Engineer: The target is a Deinococcus type II toxin-antitoxin system PemK/MazF family toxin: MTSLIGAVLKVDLPEARPRGIEQARPRPAIVVGVPDLIAPQKYPGLIVVPLTSKVEKYGDFDRRLYPILPQDVGGLTTVSIALCPQVRFIGASRVQAYLGHLPADDIEIIRAALRQMLAL

The starting nanobody is: QVQLVESGGGLVQAGGSLRLSCAASGSTYIIDFMGWYRQAPGKQRDFLAVILITGSTNYADSVKGRFTISRDNAKNTAYLQMNSLKVEDTAVYYCAALLLGYSASVYWGQGTQVTVSS

Analyst: All structures and effects on binding here are computed rather than measured.

Engineer: Numbering each chain sequentially, binder Gly101 in CDR3 grazes target Asp36. Tell me what arginine in place of Gly101 does to affinity.

Analyst: It leaves predicted affinity about unchanged, so the starting sequence remains the working design. Arginine only brushes target Asp36 and Pro44, probably too lightly to matter.

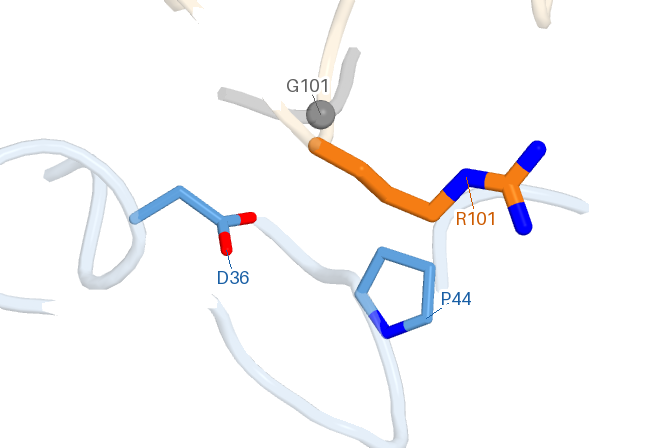
Arginine in place of Gly101 near target Asp36 and Pro44, with the old residue gray, the new orange and the target blue. Only one of the repeated predictions is pictured each time, with dashes for its possible hydrogen bonds; the text follows the consensus of the predictions, so the two can differ.

Engineer: Binder Val106 forms a backbone-to-backbone hydrogen bond with target Thr2 and rests against target Tyr98. Imagine glutamine in its place. How does affinity compare?

Analyst: Predicted affinity is far lower, and no reliable pose emerges. Valine's compact, nonpolar side chain may suit both the backbone pairing and the aromatic neighbor better.

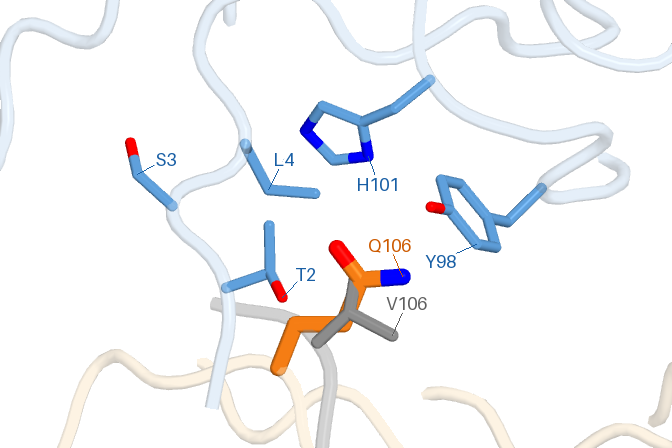
Glutamine in place of Val106, overlaid on the earlier pose near target Thr2, Leu4 and Tyr98.

Engineer: At those same two sites, give a verdict on tyrosine in place of Gly101 plus phenylalanine in place of Val106: tighter, looser or the same?

Analyst: Looser, as modelled, with no dependable structure. The rings may crowd the interface, but neither swap can be blamed alone.

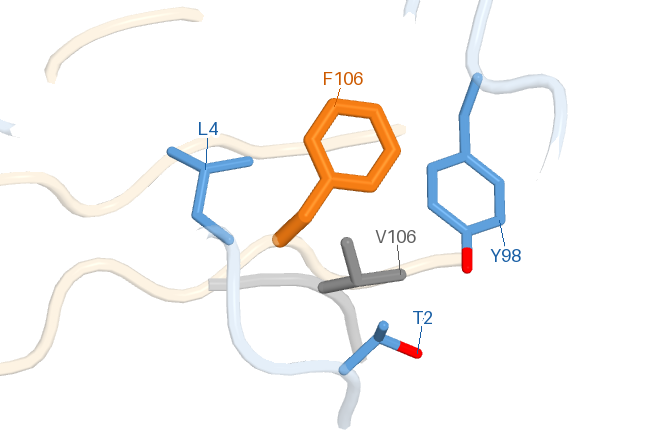
Phenylalanine in place of Val106, with target Thr2, Leu4 and Tyr98.

Engineer: Binder Ser105 touches target Met1. With proline in its place, and lysine in place of Gly101, would binding suffer?

Analyst: Yes, predicted binding suffers badly, and the pose is uncertain. Proline might restrict the loop's backbone, though its effect is inseparable from lysine's.

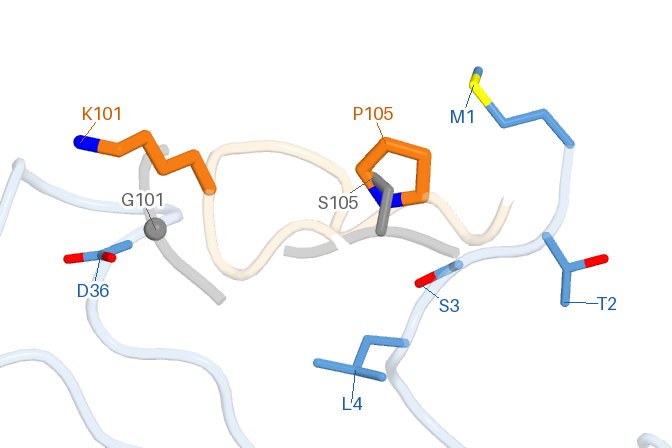
Proline in place of Ser105 and lysine in place of Gly101, with target Met1 through Leu4 and Asp36.

Engineer: In CDR2, Asn58 hydrogen-bonds to the backbone of target Gln96. Is binding impaired by serine in place of Asn58?

Analyst: Yes, it is predicted to be impaired. Serine may be too short to reach that backbone, though there is no trustworthy pose to check.

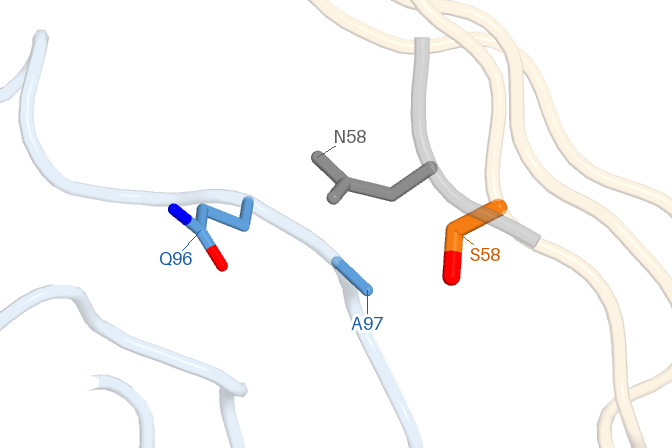
Serine in place of Asn58, with target Gln96 and Ala97.

Engineer: Binder Leu100 lies against target Ala92 and Val95. Tell me what tyrosines in place of both Leu100 and Asn58 do to affinity.

Analyst: They lower predicted affinity sharply, leaving the candidate's placement unclear. A disturbed nonpolar fit, a lost hydrogen bond or both could be responsible.

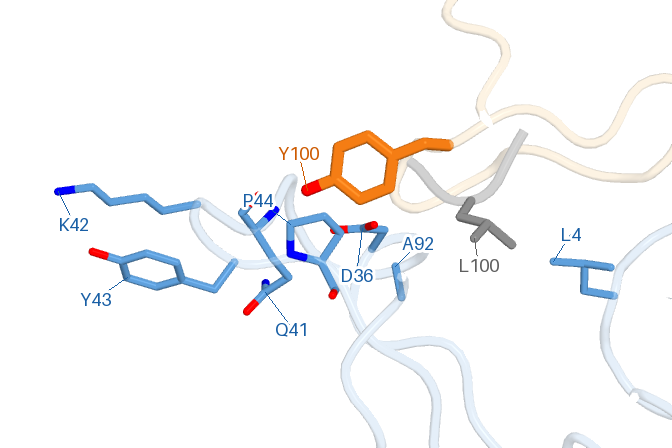
Tyrosine in place of Leu100, overlaid on the earlier pose near target Asp36, Pro44 and Ala92.

Engineer: Binder Leu98 contacts target Tyr98. Imagine only glutamate in place of Leu98. How does affinity compare?

Analyst: It is expected to be far lower. No pose is convincing, but burying a charge among nonpolar side chains would probably be costly.

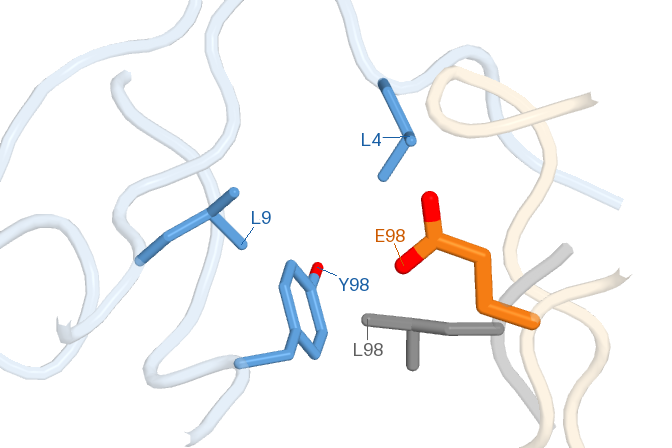
Glutamate in place of Leu98, overlaid on the earlier pose near target Leu4, Leu9 and Tyr98.

Engineer: What is the verdict on glycine in place of Ser105, which touches target Met1?

Analyst: Tighter, by prediction, and this becomes the working design. Glycine only skims target Met1, Thr2 and Leu4, but the loop's contacts shift. Binder Gly101 gains a backbone hydrogen bond to target Asp36, binder Leu100 reaches target Leu46, and binder Leu98 trades target Tyr98 for Leu4. Binder Ala104 loses its backbone bond to that Leu4. Glycine's flexibility may let the loop settle better overall.

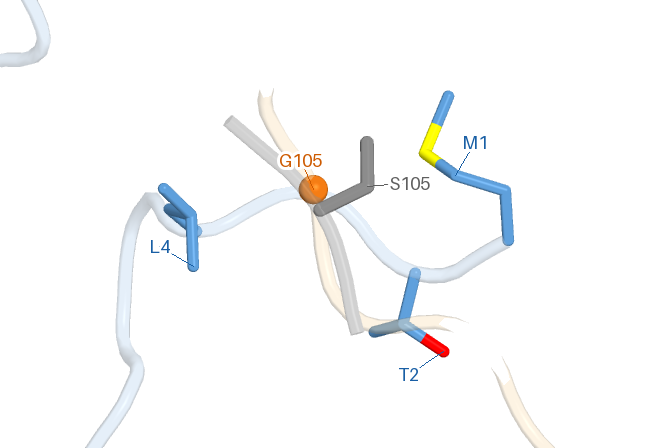
Glycine in place of Ser105, with target Met1, Thr2 and Leu4.

Engineer: Binder Tyr102 leans on target Pro40. With glutamate in its place, would binding suffer?

Analyst: No, computed binding holds roughly steady, and tyrosine stays. Glutamate also meets Pro40, suggesting this contact needs no aromatic ring.

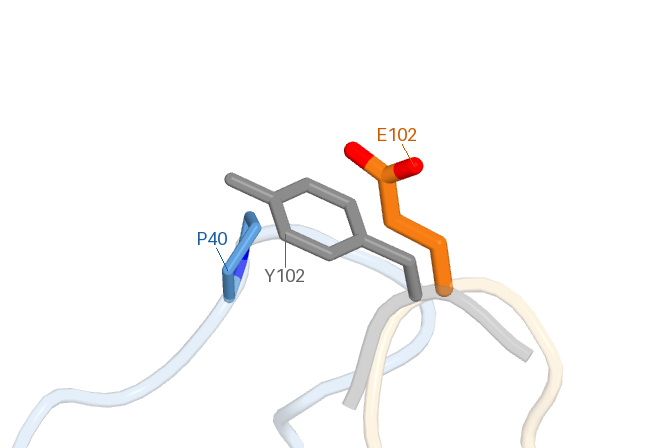
Glutamate in place of Tyr102, with target Pro40.

Engineer: Is binding impaired by methionine in place of Gly105, which skims the target's N-terminus?

Analyst: Yes, impaired in the prediction. Methionine lies along target Met1, Thr2 and Ser3, and binder Ala104 regains its backbone bond, but binder Gly101 loses its bond to target Asp36. The loop may be reverting toward its earlier arrangement.

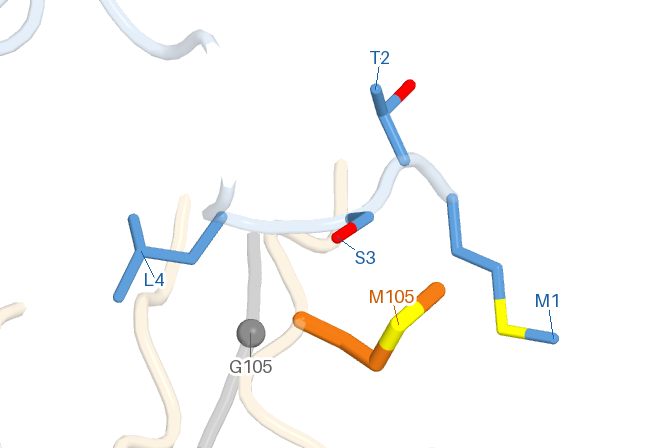
Methionine in place of Gly105, with target Met1 through Leu4.

Engineer: Binder Leu98 now sits against target Leu4. Tell me what tryptophan in its place does to affinity.

Analyst: It greatly lowers modelled affinity, with no credible pose. Tryptophan is probably too bulky; alongside the glutamate result, that suggests both size and nonpolar character matter.

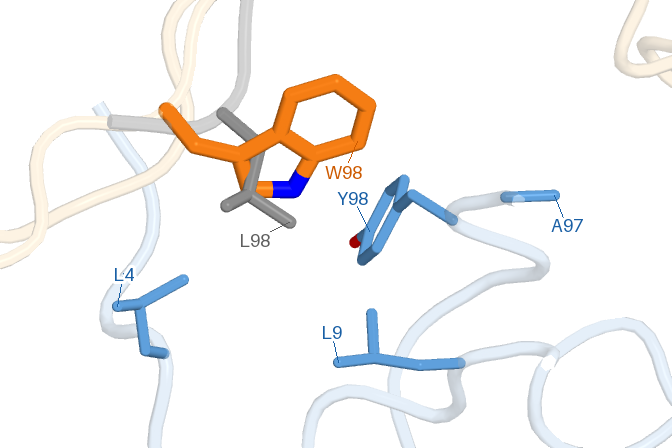
Tryptophan in place of Leu98, with target Leu4, Leu9, Ala97 and Tyr98.

Engineer: Imagine histidine in place of Gly105, beside target Met1. How does affinity compare with the working design?

Analyst: Predicted affinity is lower. The contacts are uncertain, but histidine may deny the loop a shape that glycine permits.

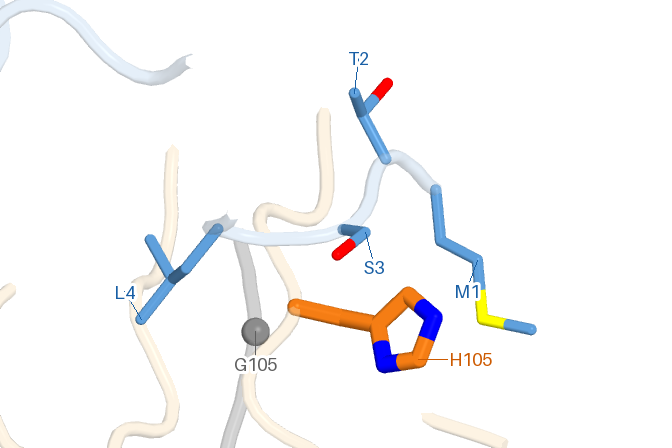
Histidine in place of Gly105, with target Met1 through Leu4.

Engineer: At that same spot, is lysine in place of Gly105 tighter, looser or the same?

Analyst: Much looser, as computed. Lost flexibility may contribute, but without a reliable structure, the size of the drop is unexplained.

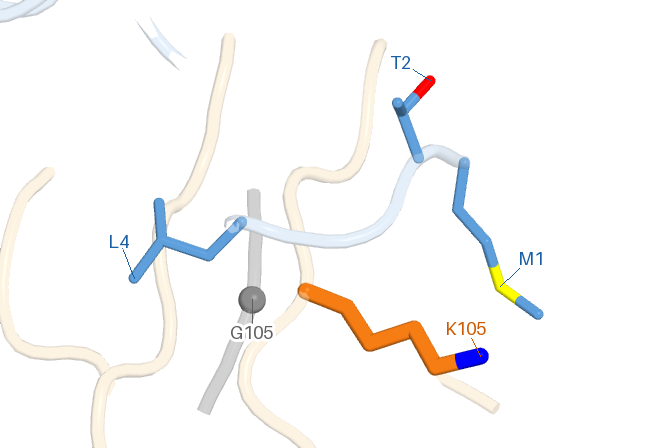
Lysine in place of Gly105, with target Met1, Thr2 and Leu4.

Engineer: Binder Gly101 bonds through its backbone to target Asp36, while binder Ser103 has no lasting target contact. With arginine in place of Gly101 and glycine in place of Ser103, would binding suffer?

Analyst: No, predicted binding improves, and both swaps join the working design. Arginine forms a salt bridge with target Asp36, hydrogen-bonds to target Gln41's backbone and rests on target Pro44. Arginine alone makes little difference in the starting sequence, so the added glycines may help position it, but neither swap is isolated in this background.

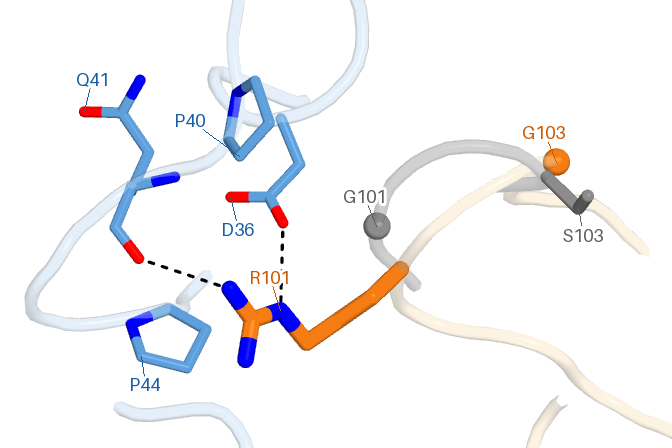
Arginine in place of Gly101 and glycine in place of Ser103, with target Asp36, Pro40, Gln41 and Pro44.

Engineer: Back beside the target's N-terminus, is binding impaired by tyrosine in place of Gly105?

Analyst: Probably, according to the prediction, so glycine stays. Tyrosine contacts target Met1, Thr2 and Ser3, while binder Arg101 loses its salt bridge and hydrogen bond. As with methionine, closer contact here seems to cost interactions elsewhere along the loop.

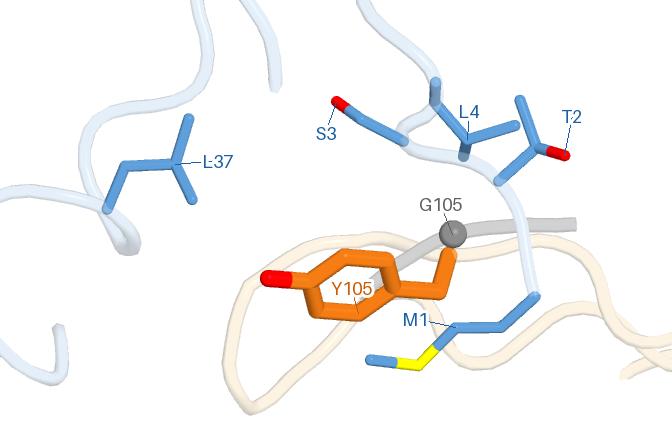
Tyrosine in place of Gly105, with target Met1 through Leu4 and Leu37.

Engineer: Binder Arg101 engages target Asp36, Gln41 and Pro44. Tell me what glutamine in its place does to affinity.

Analyst: It raises predicted affinity, and the swap is kept. Glutamine retains only the Pro44 contact, but binder Tyr102's backbone now hydrogen-bonds to target Asp36, and binder Trp108 bonds to target Thr2. The salt bridge appears dispensable, perhaps because a smaller, neutral side chain lets the backbone approach Asp36 instead.

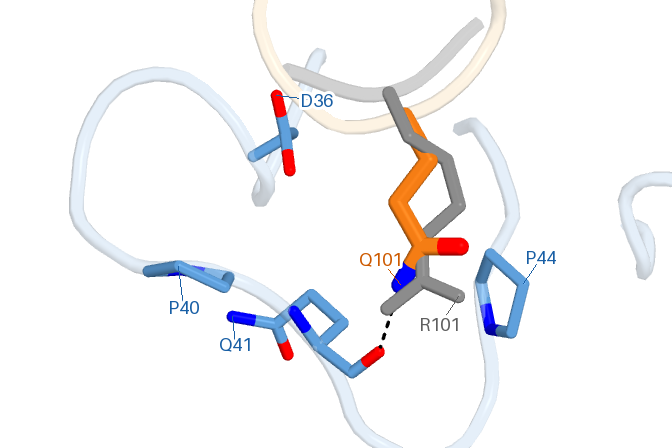
Glutamine in place of Arg101, with target Asp36, Pro40, Gln41 and Pro44.

Engineer: Which candidate is best overall?

Analyst: The one carrying Gln101, Gly103 and Gly105. Its predicted binding is far better than the start's, with moderate confidence in the modelled interface. Its sequence is: QVQLVESGGGLVQAGGSLRLSCAASGSTYIIDFMGWYRQAPGKQRDFLAVILITGSTNYADSVKGRFTISRDNAKNTAYLQMNSLKVEDTAVYYCAALLLQYGAGVYWGQGTQVTVSS

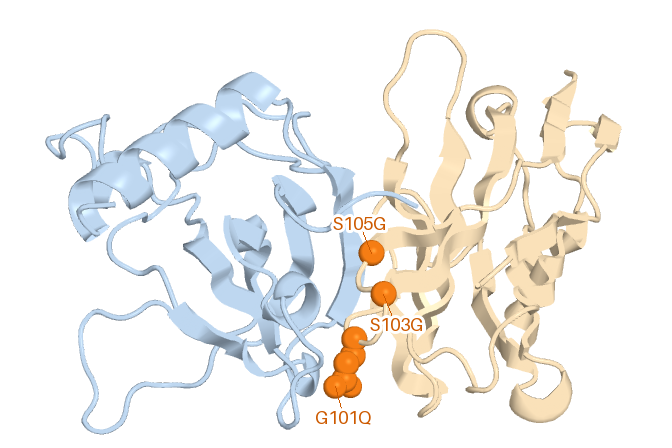
The final complex, with the target pale blue, the binder pale orange and side chains changed from the start as orange spheres.

Engineer: What does this target want from a binder?

Analyst: The predictions favor aromatic and nonpolar side chains over target Ala92 through Leu99. Binder Tyr37, Val106 and Trp108 meet target Tyr98, binder Phe47 and Val50 cover target Ala97, and binder Phe33 and Leu100 share target Val95.

They also favor a flexible CDR3 whose backbone bonds to target Thr2 and Asp36. That means glycine at binder position 105, neutral Gln101 against target Pro44, and possibly Gly103, which is never tested alone. Binder position 102 tolerates glutamate.

On the binder, they favor keeping Leu98, Val106 and Asn58, and avoiding negative charge or extra bulk at 98, a longer polar side chain at 106, and large side chains at 105, even when those add contacts.